Biochemist: The target is a DUF6877 domain-containing protein from Lactobacillales: MQIQERISEAASHIPGNIALVVLTDVDKRISDWKASGGKDEDSYMEQQARYVEHVADVFKQKHSN

The starting nanobody is: QVQLQESGGGLVQAGGSLRLSCAASGTSFVLLSAGWYRQAPGKERELVAGITSGGSTNYADSVKGRFTISRDNAKNTVYLQMNSLKPEDTAVYYCAVRVVRFGGKVGFYYYWGQGTQVTVSS

In silico complex, binder last:
């Protein structure tokens, strides 16, 4: 699965107002990374996908009290 | 669905200036980051300038000090001011944007313009 597809899939599990904030932050991180010489194939791109997936996991799980 | 409308290209003499515009239109989206890319005949497409949603900018070394990227968030429009143009700036220039769509499936989406020709003669 492409990095962009992973990010979009994860975001579909996040409430829309939070997903907008998270994806805006990811966009800034990726843009700043590339501006400083970063490459699309670097592990940093994988880290962004994992970040969004971690946020999504918080909202996927519901815990009974 | 987001459409991009590029404008401002054309023929200009070396040392001249052009201003490219890229207007994003559509429903239920927020414009995040944008960039201008160019492709000369026989060459690979290269990033010229980028701008983040927060306004941070980056430039290719070949255009630093001559080109300025900017944005008008109220109009969903990105600009490239090109000064001190040289014949080697001749290329098709493409606007590319990243958006978040919140109508339909929420997520990142990328759109490219159709390209606008810039020709610099000496």
């Amino acid at each position: 699965m492409q990095i962009q597809e992973r990010i979009s899939e994860a975001a579909s599990h996040i409430p829309g107002n939070i997903a907008l904030v998270v994806l805006t932050d990811v966009d800034k991180r990726i843009s700043d990374w590339k501006a400083s010489g970063g490459k699309d194939e670097d592990s940093y791109m994988e880290q962004q996908a994992r970040y969004v997936e971690h946020v999504a996991d918080v909202f996927k799980q519901k815990h009974s009290n | 669905q987001v459409q991009l409308q590029e404008s401002g290209g054309g023929l200009v003499q070396a040392g001249g200036s052009l201003r490219l515009s890229c207007a994003a239109s559509g429903t239920s989206f927020v414009l995040l980051s944008a960039g201008w890319y160019r492709q000369a005949p026989g060459k690979e497409r290269e990033l010229v300038a980028g701008i983040t949603s927060g306004g941070s900018t980056n430039y290719a070394d070949s255009v630093k000090g001559r080109f300025t990227i900017s944005r008008d968030n109220a109009k969903n429009t990105v600009y490239l001011q090109m000064n001190s143009l040289k014949p080697e700036d001749t290329a098709v220039y493409y606007c590319a944007v990243r958006v978040v769509r919140f109508g339909g499936k929420v997520g990142f989406y990328y759109y490219w313009g159709q390209g606008t020709q810039v020709t610099v003669s000496s």

The structures and binding effects here may be plausible, but they are computed, not measured.

Numbering sequentially along each chain, what comes of changing the binder's arginine 98 to glycine?

Structural biologist: Arg98, in CDR3, has no assignable partners, because the starting design, our reference, has no reliable placement on the target. Computed binding goes down. The mutant is not reliably placed either, so contacts cannot say why.

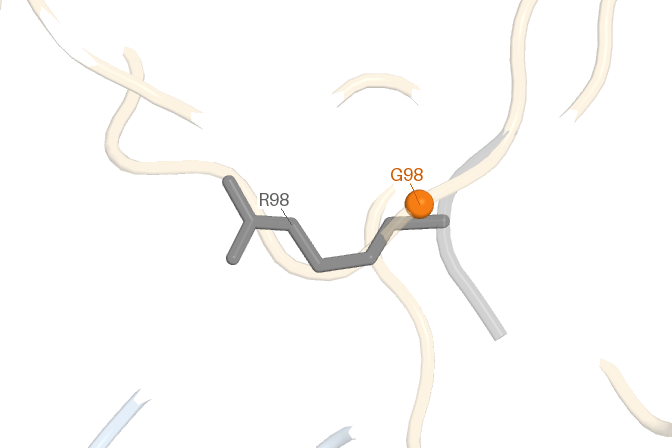
Arginine 98 to glycine, with the old binder overlaid on the new pose, the old side chain gray, the new residue orange, and no target residue (otherwise blue) near enough to draw. Here and below, any dashes link polar atoms that lie close in one sampled model; the discussion ignores those that don't recur across predictions.

Biochemist: What about arginine 98 to glutamine, with valine 106 to methionine?

Structural biologist: Neither CDR3 residue has known contacts. This mutant is a poorer predicted binder. Its docking remains uncertain, and either swap could be responsible.

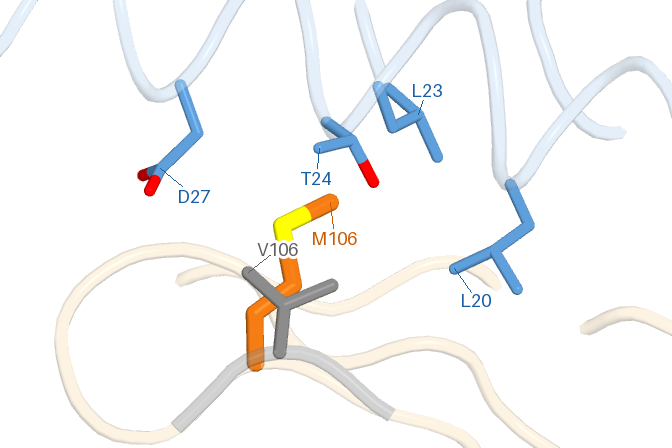
Valine 106 to methionine in overlay, with target Leu20, Leu23, Thr24 and Asp27.

Biochemist: And in CDR2, threonine 52 to asparagine plus glycine 54 to alanine?

Structural biologist: What the old pair touches is unresolved. Computed binding is about level, so the reference stays. Asn52 grazes target Ser31, and Ala54 brushes target Lys28 and Asp32, perhaps too lightly to matter.

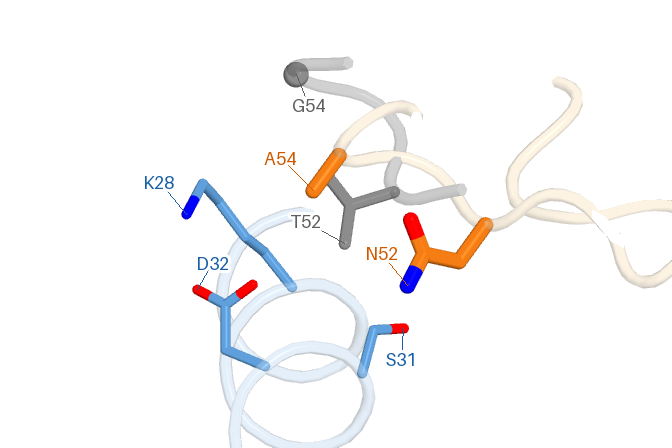
Threonine 52 to asparagine and glycine 54 to alanine, with target Lys28, Ser31 and Asp32.

Biochemist: How does arginine 98 to leucine fare?

Structural biologist: A charged residue with undefined partners becomes a hydrophobic one, and the predicted effect is negative. No dependable binding geometry emerges to explain it.

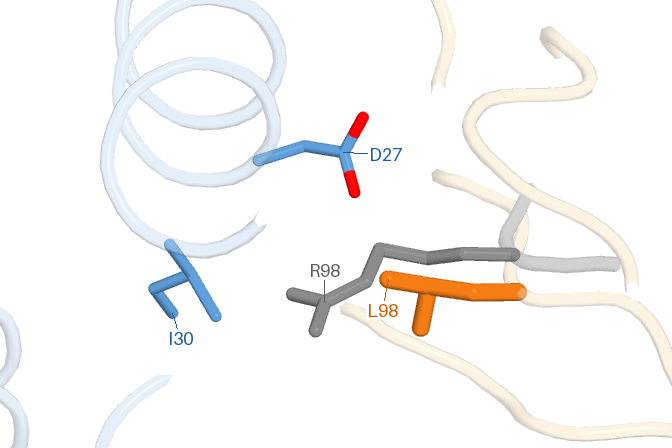
Arginine 98 to leucine, with target Asp27 and Ile30.

Biochemist: What do threonine 52 to glutamate and tyrosine 110 to arginine do together?

Structural biologist: They put a negative charge in CDR2 and a positive one in CDR3, at sites without established contacts. The pair is predicted to diminish binding. The mutant's placement is unclear, and I cannot separate the two effects.

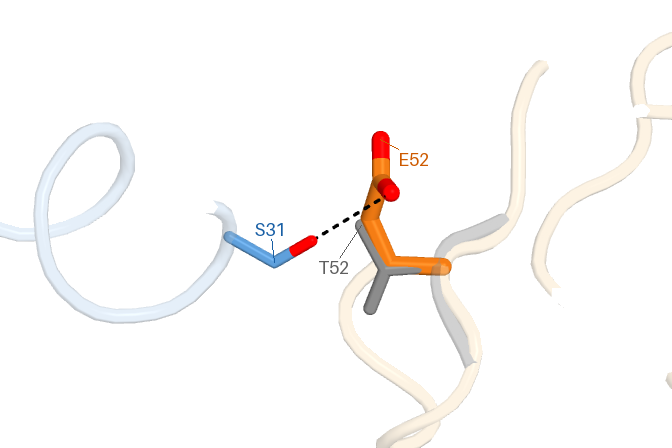
Threonine 52 to glutamate in overlay, with target Ser31.

Biochemist: In CDR1, what about leucine 32 to arginine and serine 33 to arginine?

Structural biologist: Neither old residue has an identifiable partner. Predicted binding hardly changes, and the swaps are not kept. Two added positive charges leave the docking unsettled.

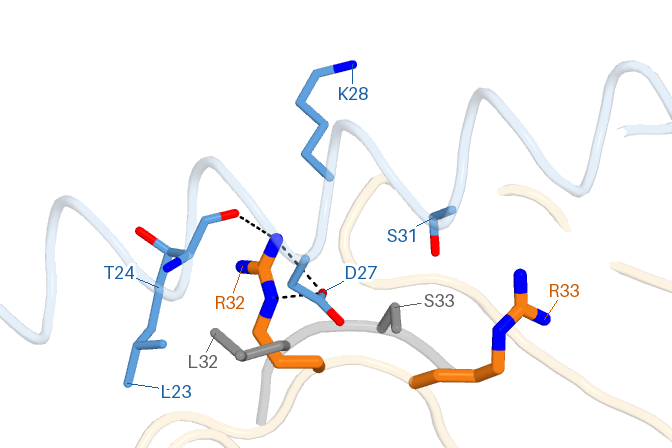
Leucine 32 to arginine and serine 33 to arginine, with target Leu23, Thr24, Asp27, Lys28 and Ser31.

Biochemist: And tyrosine 110 to aspartate?

Structural biologist: The ring, whose contacts are unknown, gives way to a short acid. The predicted effect is roughly neutral, so tyrosine stays. Asp110 only skims target Gln4, which probably offers little.

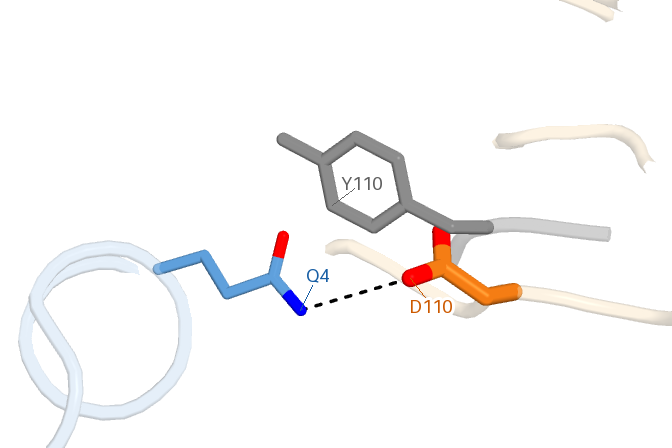
Tyrosine 110 to aspartate, with target Gln4.

Biochemist: What happens with leucine 32 to isoleucine and phenylalanine 108 to leucine?

Structural biologist: I cannot place Leu32 or CDR3's Phe108 against the target. Computed binding goes down. Both sites remain hydrophobic, so shape might matter, but there is no trustworthy pose to confirm that.

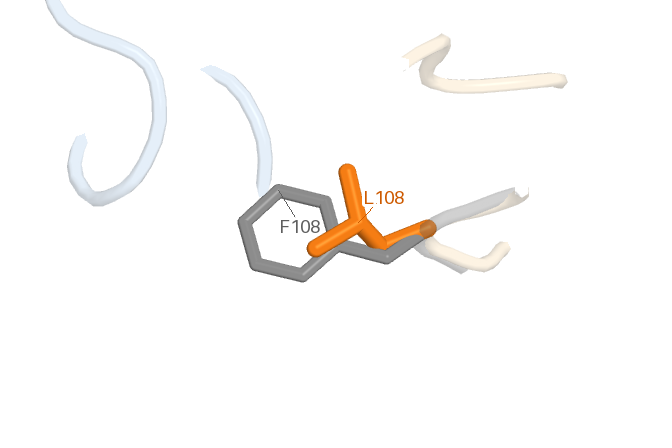
Phenylalanine 108 to leucine in overlay, with no target residue in drawing range.

Biochemist: How about valine 30 to isoleucine with leucine 32 to lysine?

Structural biologist: Both are CDR1 residues with undetermined neighbours on the target. The result is a poorer predicted binder. It has no settled orientation, so the cost could lie in either the bulk or the charge.

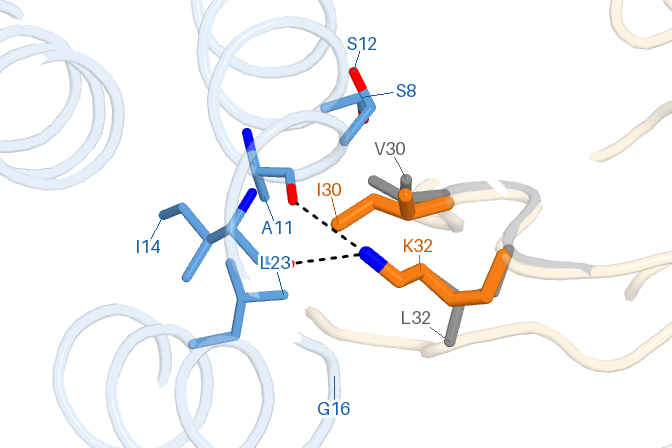
Valine 30 to isoleucine and leucine 32 to lysine in overlay, with target Ser8, Ala11, Ser12, Ile14, Gly16 and Leu23.

Biochemist: What does arginine 98 to phenylalanine do?

Structural biologist: Arg98 still has no defined partner, and the swap is predicted to diminish binding. No clear contacts appear. Since glycine, leucine and phenylalanine each lose alone, I suspect arginine's charge or hydrogen bonding is useful.

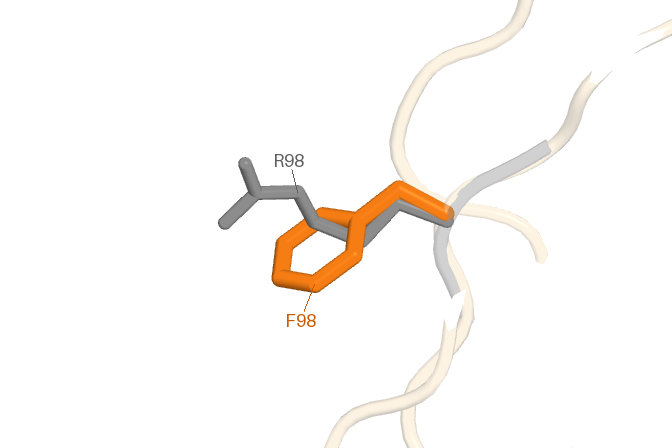
Arginine 98 to phenylalanine in overlay, with no target residue close enough to show.

Biochemist: And phenylalanine 108 to valine with tyrosine 109 to asparagine?

Structural biologist: That removes adjacent CDR3 rings of uncertain role. The predicted effect is negative. Lost aromatic surface is a possible cause, though the modelled complex is too doubtful to tell.

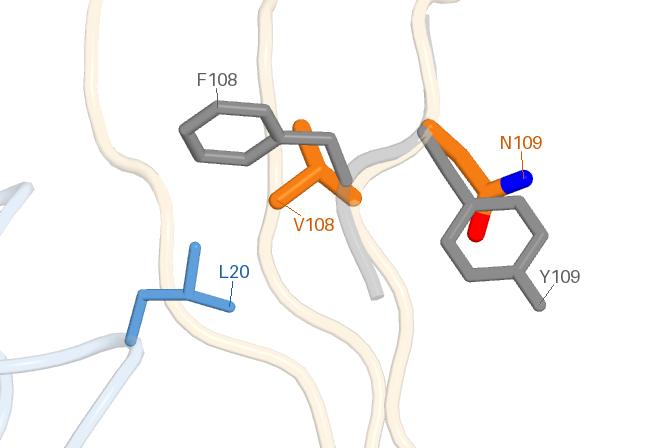
Phenylalanine 108 to valine and tyrosine 109 to asparagine in overlay, with target Leu20.

Biochemist: Suppose leucine 32 to isoleucine comes with phenylalanine 108 to methionine?

Structural biologist: Again the original contacts are unknown. Computed binding goes down, leaving the starting design as the reference. Without a credible pose, I cannot choose between the altered branching and the missing ring.

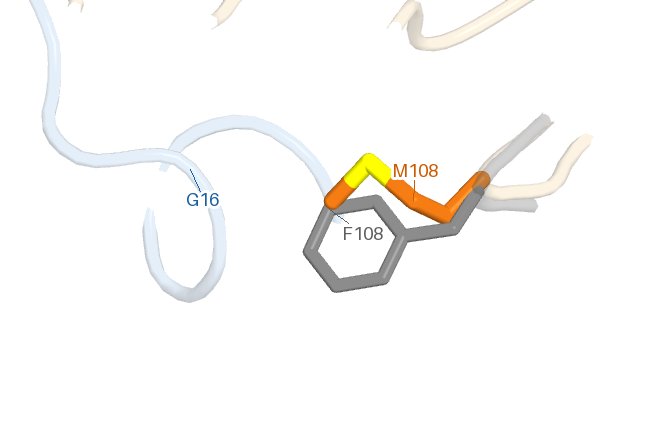
Phenylalanine 108 to methionine in overlay, with target Gly16.

Biochemist: What about phenylalanine 102 to leucine and phenylalanine 108 to tryptophan?

Structural biologist: Neither CDR3 phenylalanine has assignable contacts. This mutant is a better predicted binder and becomes the reference. Leu102 rests against target Leu20. Trp108 lies against target Gln4, Ile7, Leu23, Val26, Asp27 and Ile30, with a backbone hydrogen bond to Ser8 and a hydrogen bond to the backbone of Leu23. Its broad ring plausibly anchors the loop on this helical surface, although the two swaps share the credit.

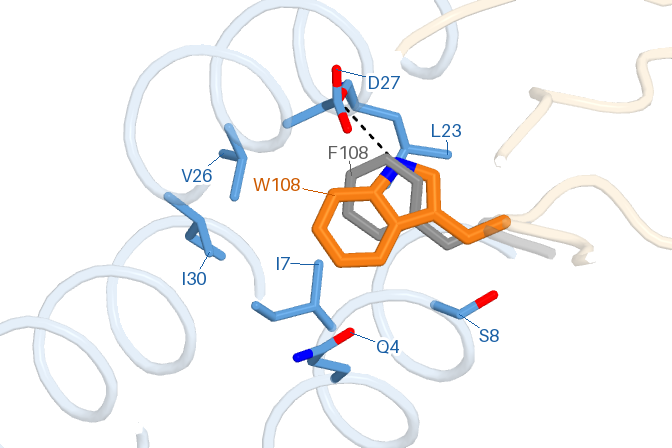
Phenylalanine 108 to tryptophan, with target Gln4, Ile7, Ser8, Leu23, Val26, Asp27 and Ile30.

Biochemist: On that reference, what does threonine 52 to asparagine do?

Structural biologist: Thr52 sits against target Ser31. The swap is predicted to boost binding and is carried forward. Asn52 keeps that contact and hydrogen-bonds to target Ser31 and Asp32, so its longer amide seems suited to this polar patch. Its earlier neutral showing, alongside Ala54, may reflect a binder that was not yet anchored.

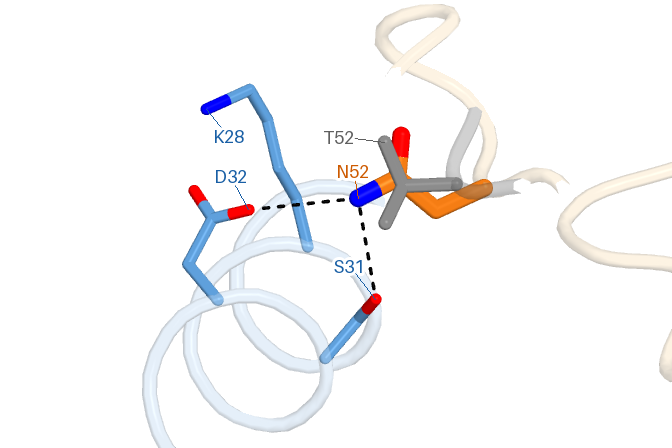
Threonine 52 to asparagine, with target Lys28, Ser31 and Asp32.

Biochemist: How do arginine 101 to leucine and tyrosine 110 to arginine fare?

Structural biologist: In CDR3, Arg101 makes no consistent target contact, while Tyr110 hydrogen-bonds to target Gln4. The modelled interface improves, and both swaps join the reference. Leu101 has no regular partner either, and Arg110 only brushes Gln4, so local contacts do not explain the gain.

Elsewhere, binder Ser33 gains a backbone hydrogen bond to target Asp27 and a hydrogen bond to target Ser31, and binder Asn58 meets target Ala35. Binder Asn52 loses its hold on Ser31, and binder Lys105 loses a salt bridge with target Glu9. The binder may be settling differently, through either swap.

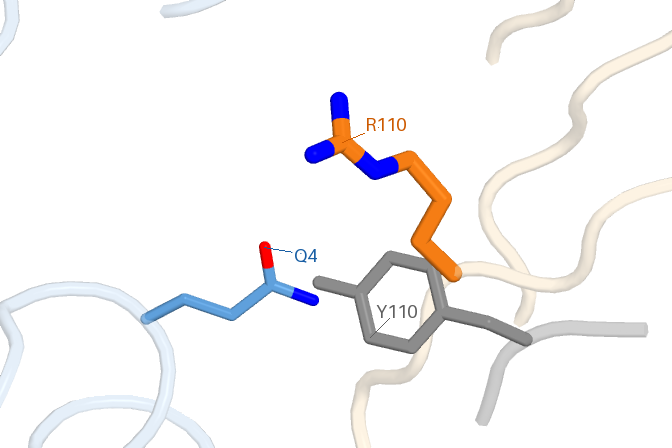
Tyrosine 110 to arginine, with target Gln4.

Biochemist: And tryptophan 108 to tyrosine?

Structural biologist: In this reference, Trp108 contacts target Gln4, Ile7, Ser8, Leu23, Asp27 and Ile30, with a backbone hydrogen bond to Ser8 and a hydrogen bond to Asp27. Computed binding goes up, making this the reference. Tyr108 gives up Ile30, keeps the rest and adds a backbone hydrogen bond to Gln4. Binder Arg98 shifts its hydrogen bond from target Gln4 to Ser31, while binder Arg110 comes near target Lys34, a potential repulsion. The slimmer ring may let the loop seat better while still donating a hydrogen bond to Asp27.

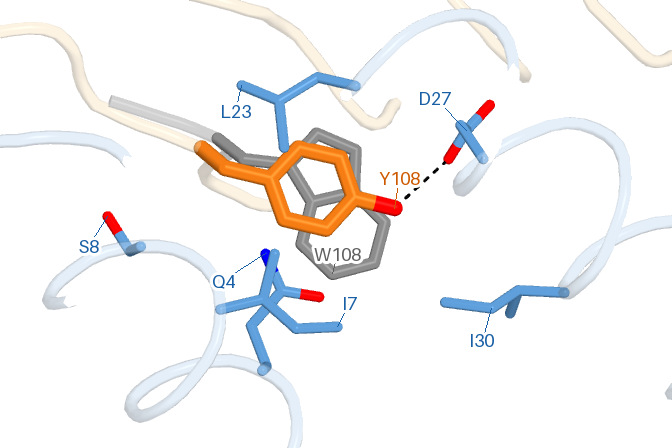
Tryptophan 108 to tyrosine, with target Gln4, Ile7, Ser8, Leu23, Asp27 and Ile30.

Biochemist: What does glycine 54 to alanine do by itself?

Structural biologist: Gly54 just reaches target Lys28. Predicted binding is essentially unchanged, so glycine stays. Ala54 leans more fully on Lys28, but a methyl against a flexible lysine probably adds little.

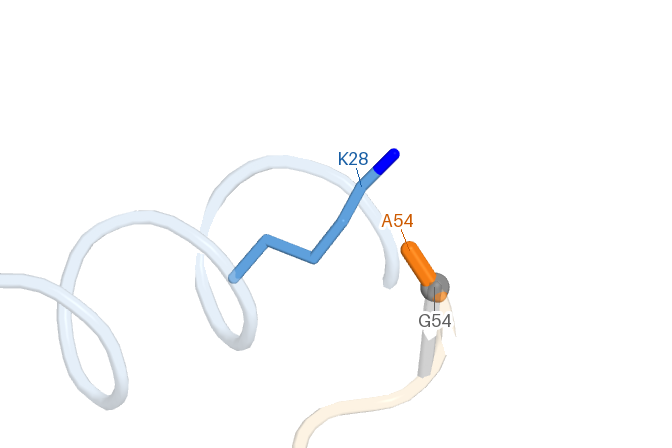
Glycine 54 to alanine, with target Lys28.

Biochemist: And its CDR2 neighbour, serine 53 to asparagine?

Structural biologist: Ser53 lightly touches target Thr24 and Lys28. The mutant is a far poorer predicted binder and is dropped. Asn53 grazes only Thr24, and binder Val106 loses its packing against target Ala19. The larger side chain may nudge the binder out of position, though these modest changes do not fully explain so large a loss.

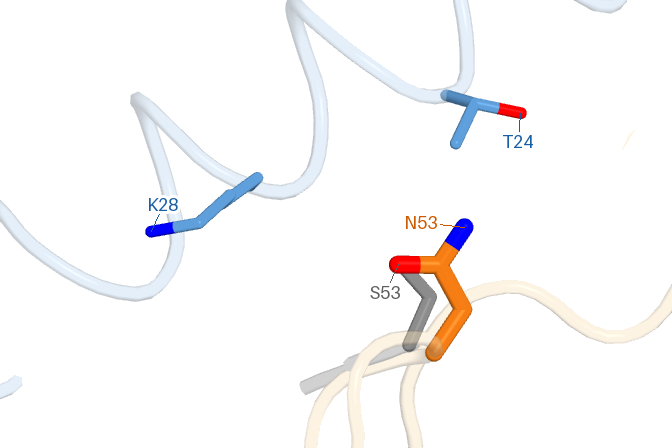
Serine 53 to asparagine, with target Thr24 and Lys28.

Biochemist: What about leucine 32 to phenylalanine?

Structural biologist: Leu32 nestles against target Thr24 and Asp27. The modelled interface deteriorates sharply, so leucine stays. Phe32 keeps those contacts and reaches target Leu23, but binder Val30 comes away from target Leu20, and binder Leu102 from target Gly16. The rigid ring probably acts as a wedge, gaining contact locally while lifting other residues off.

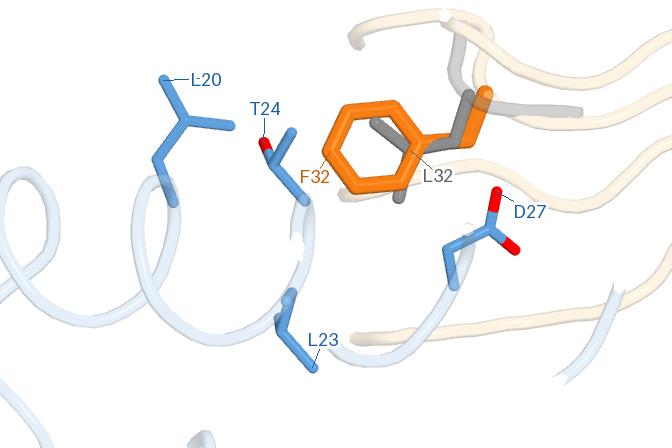
Leucine 32 to phenylalanine, with target Leu20, Leu23, Thr24 and Asp27.

Biochemist: Which design comes out best overall?

Structural biologist: The one carrying threonine 52 to asparagine, arginine 101 to leucine, phenylalanine 102 to leucine, phenylalanine 108 to tyrosine and tyrosine 110 to arginine. It is a far better predicted binder than the start, with a confidently modelled interface.

Its sequence is: QVQLQESGGGLVQAGGSLRLSCAASGTSFVLLSAGWYRQAPGKERELVAGINSGGSTNYADSVKGRFTISRDNAKNTVYLQMNSLKPEDTAVYYCAVRVVLLGGKVGYYRYWGQGTQVTVSS

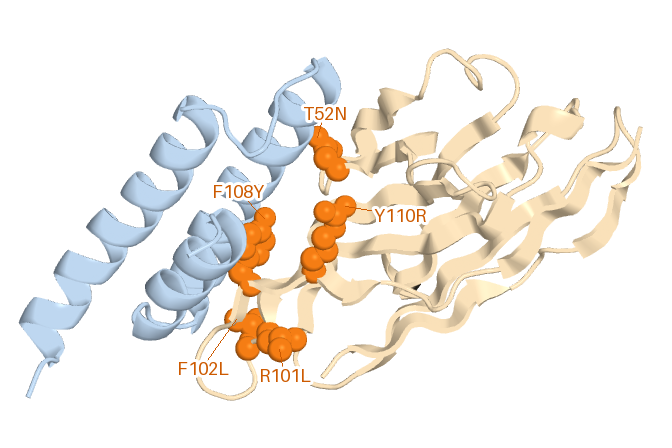
The whole final complex, with the target pale blue, the binder pale orange and side chains that differ from the start as orange spheres.

Biochemist: So what does this target want from a binder?

Structural biologist: The predictions favor an aromatic hydrogen-bond donor at binder position 108, tyrosine ahead of tryptophan, lying across target Gln4, Ile7, Ser8 and Leu23 and bonding to Asp27. That aspartate is a hub: it also takes hydrogen bonds from binder Ser33 and forms a salt bridge with binder Arg98, which may be why every mutant lacking that arginine fares worse. Asparagine is favored at binder position 52, bonding to target Asp32.

Around these polar contacts, the models favor moderate aliphatic side chains: binder Val30 and Val100 on target Leu20, binder Leu32 on target Thr24 and Asp27, binder Leu102 on target Gly16, and binder Val106 on target Ala11 and Ala19. Binder Leu101 and Arg110 are supported only as a pair, and position 54 accepts glycine or alanine.

The predictions argue against replacing binder Arg98, putting phenylalanine at 32 or enlarging Ser53 to asparagine. Extra bulk beside the target's Thr24 appears to cost packing elsewhere, so they favor leucine and serine there.